Design review: a nanobody against a minor tail protein

The starting design is a 119-residue nanobody that sits on a loop-rich face of its target, a minor tail protein, mainly through CDR2 and CDR3. All structures and binding outcomes here are computed predictions, not measurements.

Starting design: EVQLVESGGGLVQPGRSLTLSCAASGFTVYDYILGWYRQAPGKQRELVAAIQYTVPEYADSVKGRFTISRDNAKNSIYLQMNSLRPEDTALYYCARNVGLYEGDEYYYWGQGTQVTVSS

Target: MAVGMTAYLANKLLDHVFRNVAYTPPAVVYFRPHIGDPGALGTANGSANTTRYAMSFGVAGASTAGQIALTNFPEHTLNATETITHGSIWDAASGGNCLITGQATVSKGGVSGDIIRLASDIVGITPIAA

A model of the two together, with the target as the first chain:
Amino acid sequence: MAVGMTAYLANKLLDHVFRNVAYTPPAVVYFRPHIGDPGALGTANGSANTTRYAMSFGVAGASTAGQIALTNFPEHTLNATETITHGSIWDAASGGNCLITGQATVSKGGVSGDIIRLASDIVGITPIAA
Amino acid sequence: EVQLVESGGGLVQPGRSLTLSCAASGFTVYDYILGWYRQAPGKQRELVAAIQYTVPEYADSVKGRFTISRDNAKNSIYLQMNSLRPEDTALYYCARNVGLYEGDEYYYWGQGTQVTVSS
Repeated sequence: MAVGMTAYLANKLLDHVFRNVAYTPPAVVYFRPHIGDPGALGTANGSANTTRYAMSFGVAGASTAGQIALTNFPEHTLNATETITHGSIWDAASGGNCLITGQATVSKGGVSGDIIRLASDIVGITPIAA
Repeated sequence: EVQLVESGGGLVQPGRSLTLSCAASGFTVYDYILGWYRQAPGKQRELVAAIQYTVPEYADSVKGRFTISRDNAKNSIYLQMNSLRPEDTALYYCARNVGLYEGDEYYYWGQGTQVTVSS
């Protein structure tokens, strides 16, 4: 039911930082639109159009410590009557591993042929040290 | 070389149980999304269950009846299928997702094991 960082990404980060295990960053990360909660692996409730869209991000912490923000506006064409409510971020255009799942602040729907634009996306790891 | 070998299929009566096995070689199963897919005659291949680390995911049609598991020591995944129904009849495939470097193919697939649920 919950969205957020997947176990895959969490384990990679923990091993990288605490066990000196290299983690090769994906050259590009990709957005996958969903009509419901993507699940813990990101594999559930995908939009009928299975396309994933390249994302570009600014520098982490530029506006808010522990956050990174999308800098481009991918456009998703609906292939059915759907409402996009969630998304997932992947390390590949197909296959690969899901890194993050998220819930849209405002759901957007339409019919086949309509275009839904991803206008913003913020990913974060909350710093709590004081 | 990546290989996935399914076993454990067969003919069973409705309401019975069956365990499918998938032995993997050429990679360590723990780090990858591995899953079971099925294809009935005339139907599209569909995801049944997937697992990465200790985290499973199931198709709605099998939740509560099927359980996916992994045995790292045997480098294998399993599908425990309980309360089988005729609509579970299909060729079941074990699959690993393809990483960034694999081009146009999305998964490595086994050859499949047939499950037939019939009186």

Numbering runs sequentially along each chain rather than by an antibody scheme. In the binder's CDR2, Gln52 lies against target Tyr8 and Leu41 and hydrogen-bonds to target Asn97. Binder Tyr53 rests on a target helix, while binder Val55 and Glu57 meet the target loop around Leu41. In CDR3, the binder's own Asn97 and Val98 bond to the backbone of target Gly96, with binder Leu100 and Tyr106 packing nearby.

Changing isoleucine 33 to methionine, glutamate 57 to aspartate and asparagine 97 to methionine makes predicted binding little different. Binder Met33 reaches target Thr43 and Trp90, and binder Asp57 bonds to target Thr43 instead of Ala40, but binder Met97 gives up the bond to target Gly96. Gains and losses may cancel, and the starting design stays.

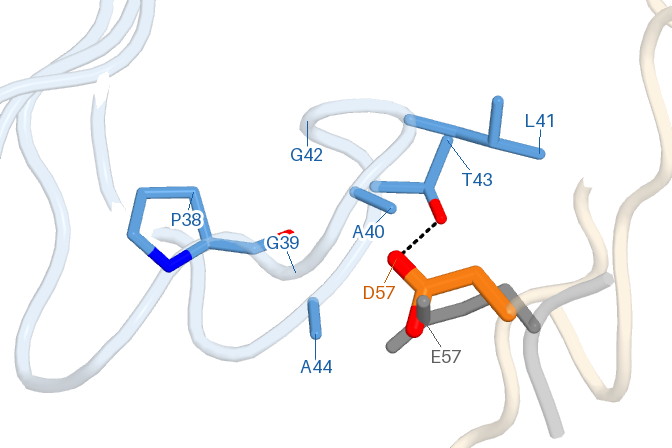
Glutamate 57 to aspartate beside target Pro38 to Ala44, with the old side chain gray, the new one orange and target residues blue. Here and below, any dashes link polar atoms that lie close in one sampled model; some don't hold up in repeat predictions, and the text doesn't count them.

The consequence of changing glutamine 52 to tyrosine is weakened predicted binding. No reliable pose emerges, but a rigid ring may fit poorly where glutamine touches target Tyr8 and Leu41 and bonds to target Asn97.

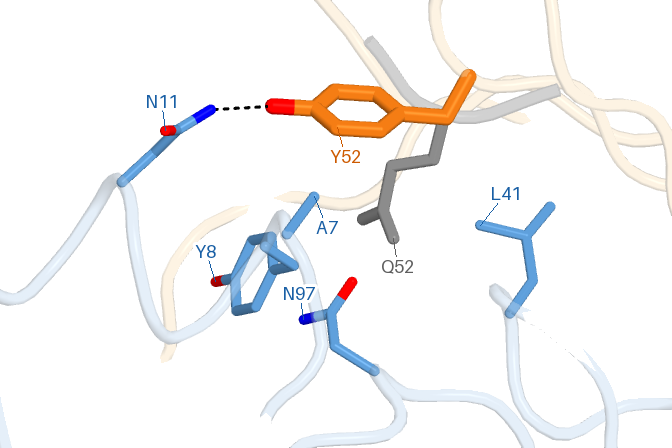
Glutamine 52 to tyrosine, with target Tyr8, Leu41 and Asn97.

For glutamate 57 to tyrosine with valine 98 to serine, predicted binding moves in neither direction. The binder shifts: its Tyr57 meets target Ala44 without the old bond to Ala40, and its Ser98 no longer bonds to target Gly96. New packing between binder Tyr107 and target Gly95 may partly compensate. Neither change is kept.

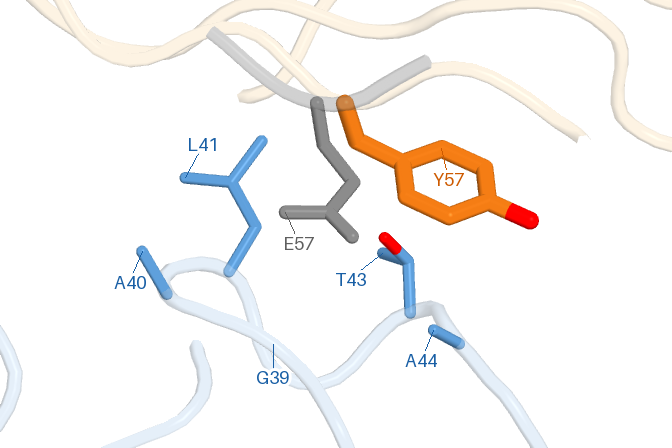
Glutamate 57 to tyrosine, with target Ala40, Leu41 and Ala44.

If asparagine 97 is changed to glycine, leucine 100 to phenylalanine and tyrosine 101 to aspartate, binding is expected to stay much the same. The pose moves and the bonds to target Gly96 disappear. Instead, binder Phe100 meets target Thr43 and binder Asp101 forms a salt bridge with target Arg52. This looks like an even trade, and it is not carried forward.

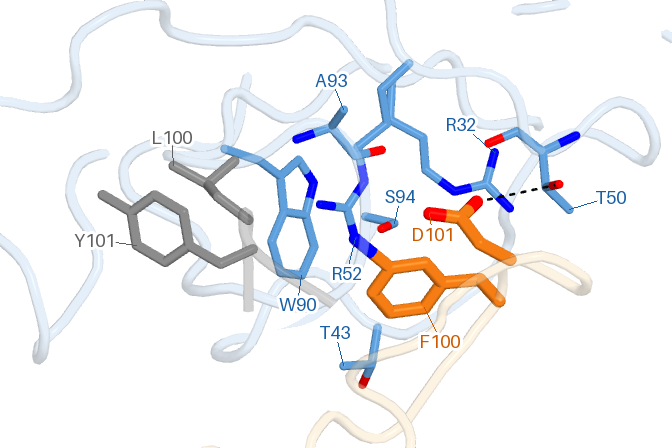
Leucine 100 to phenylalanine and tyrosine 101 to aspartate near target Thr43, Arg52 and Ser94, with the old binder laid onto the new pose.

Once alanine 50 is changed to isoleucine, glutamine 52 to tryptophan and tyrosine 106 to asparagine, the binder is predicted to grip more loosely than the best design so far. Its placement is uncertain. Added bulk near target Leu41 could be responsible, as could losing the ring against target Ser94.

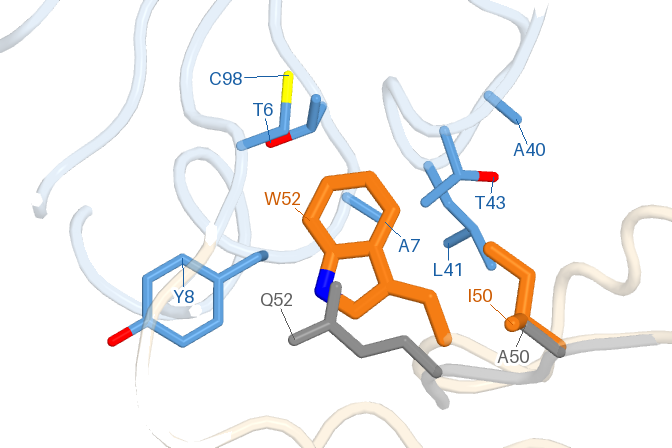
Glutamine 52 to tryptophan and alanine 50 to isoleucine, laid onto the earlier pose near target Tyr8 and Leu41.

Changing asparagine 97 to methionine alone makes predicted binding weaker, with no dependable pose. Methionine cannot supply the amide's hydrogen bond to target Gly96. Earlier variants lose that bond without an overall penalty, perhaps because their other changes provide replacement contacts.

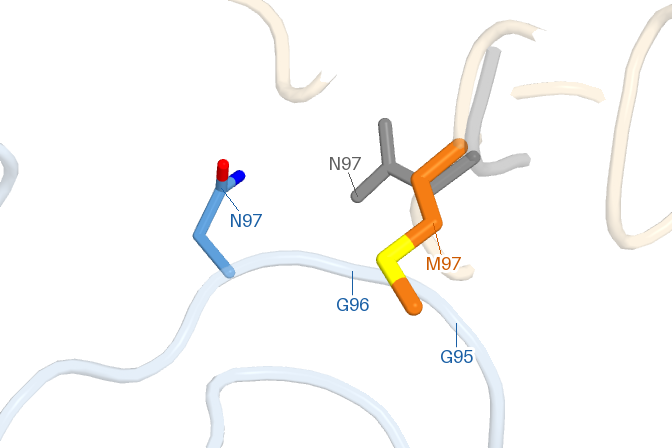
Binder asparagine 97 to methionine, with target Gly95, Gly96 and Asn97.

The result of changing isoleucine 51 to tryptophan is weakened binding in the model. The isoleucine only grazes target Leu41 and the variant has no settled pose, so contacts do not explain the loss.

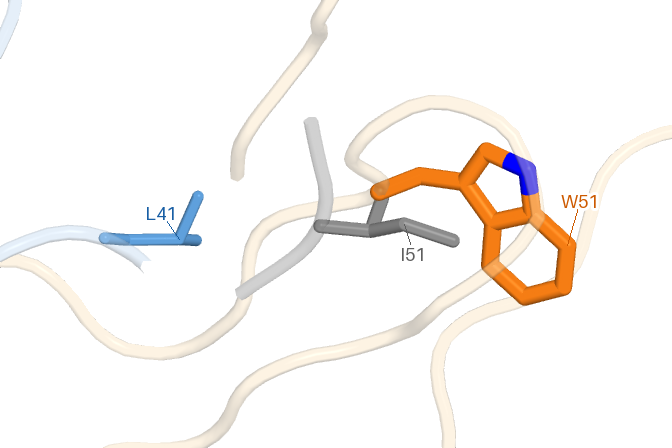
Isoleucine 51 to tryptophan, with target Leu41.

With tyrosine 53 to tryptophan and valine 55 to alanine, the direction of predicted binding is downward. The pose is unresolved. A larger ring may sit badly on target Ala7, Tyr8 and Asn11, while alanine offers less surface to target Leu41.

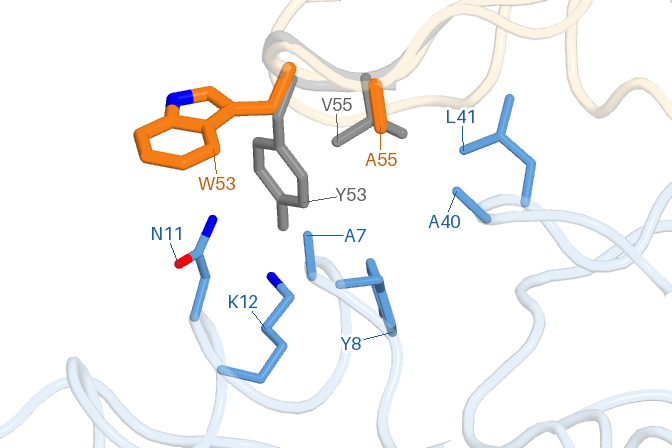
Tyrosine 53 to tryptophan and valine 55 to alanine, laid onto the earlier pose near target Tyr8, Asn11 and Leu41.

If isoleucine 51 is changed to leucine and tyrosine 53 to phenylalanine, binding is expected to suffer. Although both changes are conservative, the binder cannot be placed reliably. The missing hydroxyl near the target helix or the altered branching at binder position 51 may matter.

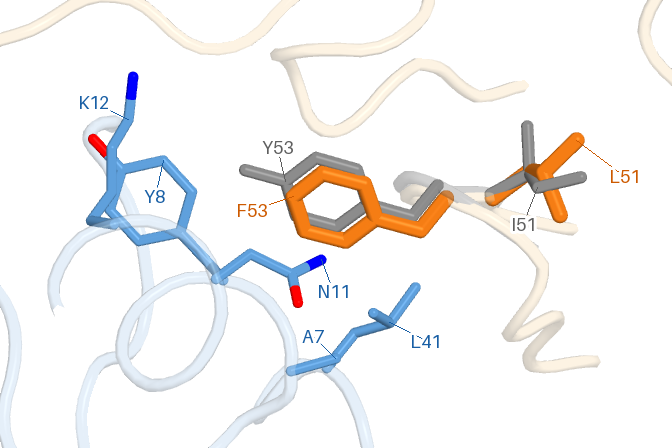
Tyrosine 53 to phenylalanine and isoleucine 51 to leucine, with target Tyr8, Asn11 and Leu41.

Once aspartate 31 is changed to threonine, glutamine 52 to methionine and glutamate 57 to glutamine, the modelled grip is looser and the pose unclear. The variant removes both the amide that bonds to target Asn97 and the charge beside target Ala40, so no single cause stands out.

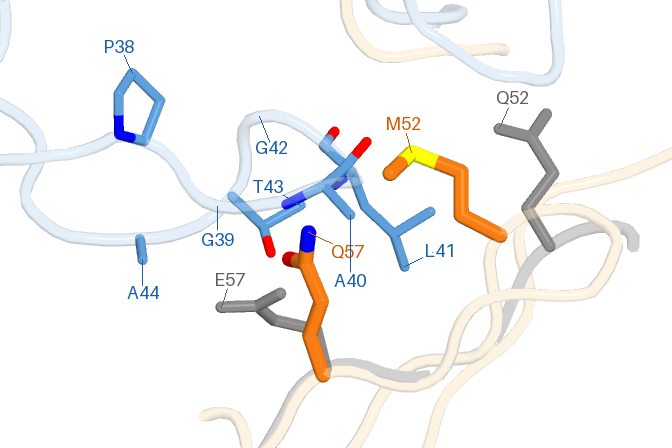
Glutamate 57 to glutamine and glutamine 52 to methionine, laid onto the earlier pose beside target Pro38 to Ala44.

Changing isoleucine 33 to methionine and leucine 100 to tyrosine makes predicted binding stronger. Where isoleucine only brushes the surface, the longer, flexible methionine settles against target Leu41, Thr43 and Trp90. Binder Tyr100 lies on target Pro25, Pro26 and Ala27, whereas leucine meets Pro26, Asp91 and Ala92. Aromatic rings pair well with proline, so either change could contribute. Binder Leu47 also gains contact with target Thr43. This variant becomes the best design so far.

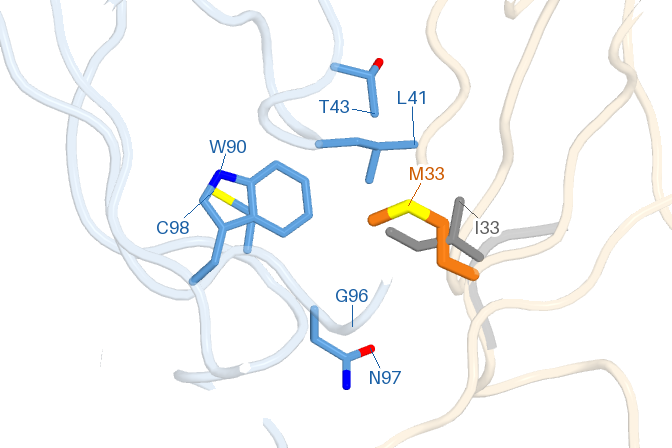
Isoleucine 33 to methionine, with target Leu41, Thr43 and Trp90.

The consequence of changing tyrosine 53 to leucine is greatly weakened predicted binding, without a trustworthy pose. This isolates binder position 53 and suggests that hydrophobicity alone cannot replace tyrosine's flat, polar-tipped ring against target Ala7, Tyr8 and Asn11.

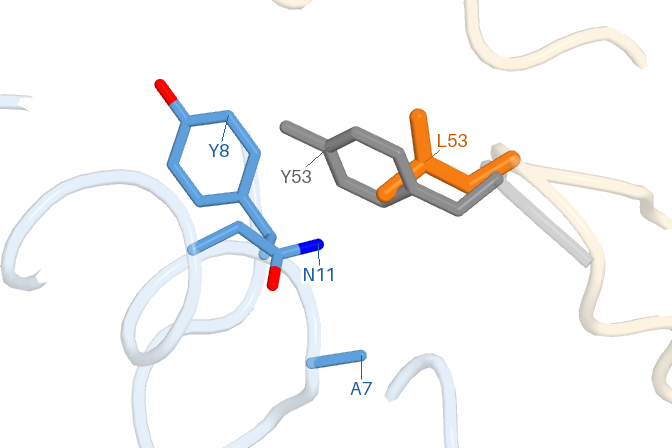
Tyrosine 53 to leucine, with target Ala7, Tyr8 and Asn11.

For valine 98 to asparagine, predicted binding moves upward. In the best design so far, binder Val98 only skims target Gly96, and asparagine restores the backbone-to-backbone bond. Binder Tyr100 also gains a bond to the backbone of target Thr24 while leaving Ala27. Since the restored bond uses no side chain, asparagine probably acts through the shape of CDR3. The change is kept.

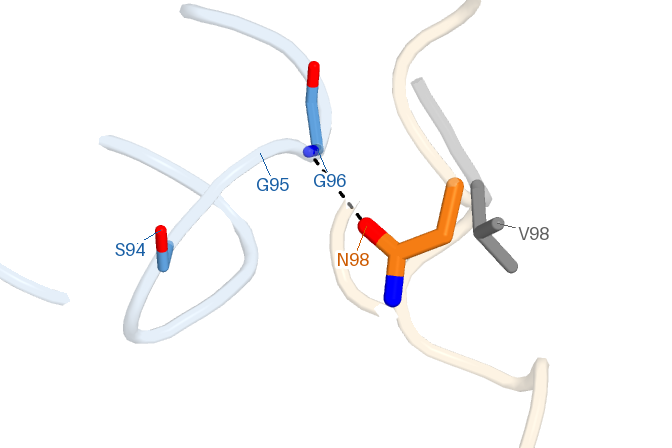
Valine 98 to asparagine, with target Ser94, Gly95 and Gly96.

If glutamate 57 is changed to aspartate, tyrosine 101 to aspartate and tyrosine 107 to phenylalanine, binding is expected to improve. By now binder Glu57 bonds to the target backbone from Ala40 to Thr43 and to the Thr43 side chain. Aspartate keeps those bonds and adds packing on Thr43, perhaps seating the carboxylate more snugly. Binder position 101 has no stable contact before or after, and binder Phe107 still rests on target Gly95. No change can be credited alone, and all three are carried forward.

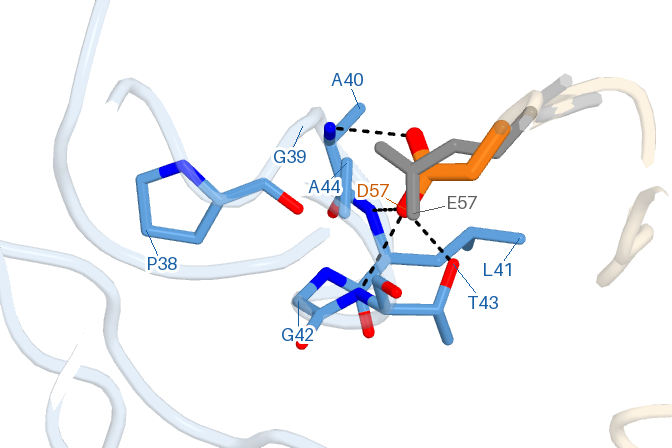
Glutamate 57 to aspartate, with target Pro38 to Ala44.

Once aspartate 57 is changed to asparagine, tyrosine 100 to leucine and phenylalanine 107 to threonine, the predicted grip is far looser than that of the best design so far. Binder Asn57 keeps a bond to target Thr43 but loses those to the loop's backbone, plausibly because a neutral amide gathers backbone NH groups less well than a carboxylate. Binder Leu100 loses target Thr24 and Pro25, and binder Thr107 scarcely reaches target Gly95.

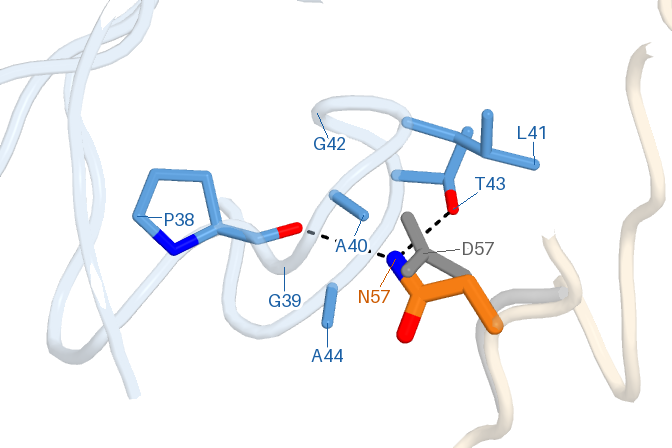
Aspartate 57 to asparagine, with target Pro38 to Ala44.

Changing methionine 33 to threonine and aspartate 57 to asparagine makes predicted binding far weaker, leaving no credible pose. Threonine is probably too short to span target Leu41, Thr43 and Trp90, and the target loop again loses its charged partner.

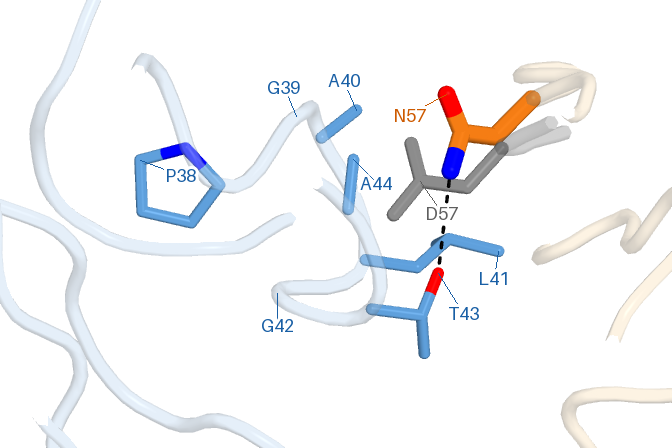
Aspartate 57 to asparagine beside the target stretch from Pro38 to Ala44.

The result of changing glutamine 52 to asparagine, tyrosine 53 to glutamine and tyrosine 100 to histidine is sharply weakened predicted binding. With the pose undetermined, possible causes include a shorter reach toward target Asn97, no ring on the target helix and less cover for target Pro25 and Pro26.

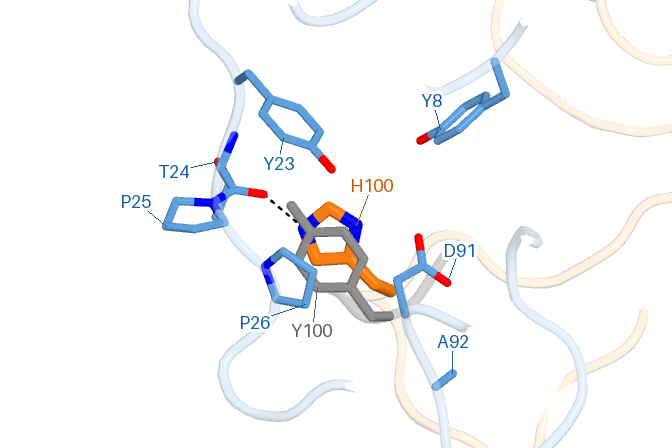
Tyrosine 100 to histidine, with target Thr24, Pro25, Pro26 and Asp91.

The best design overall carries isoleucine 33 to methionine, glutamate 57 to aspartate, valine 98 to asparagine, leucine 100 to tyrosine, tyrosine 101 to aspartate and tyrosine 107 to phenylalanine. It is predicted to bind far better than the start, with a confidently modelled interface.

Final design: EVQLVESGGGLVQPGRSLTLSCAASGFTVYDYMLGWYRQAPGKQRELVAAIQYTVPDYADSVKGRFTISRDNAKNSIYLQMNSLRPEDTALYYCARNNGYDEGDEYFYWGQGTQVTVSS

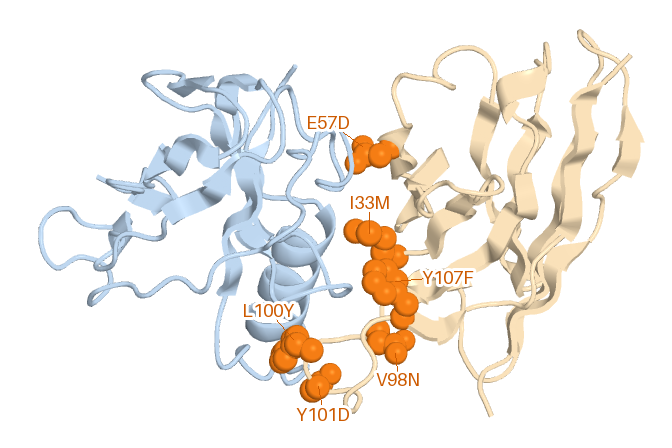
The whole final complex, with the target pale blue, the binder pale orange and side chains that differ from the start as orange spheres.

The predictions favor a binder that surrounds the target's Leu41 loop, with a carboxylate at binder position 57 for its backbone and a long hydrophobic side chain at 33 reaching target Trp90. They favor keeping binder Gln52 for its bond to target Asn97 and binder Tyr53 against the helix. In CDR3, they favor asparagines at 97 and 98 holding target Gly96, tyrosine at 100 over the target's prolines, and aromatic rings at 106 and 107 beside target Ser94 and Gly95, though several of these preferences rest on combined changes. They argue against bulky rings at binder positions 51 and 52, replacing Tyr53, a neutral amide at 57, and giving up the bonds to target Gly96 with nothing in their place.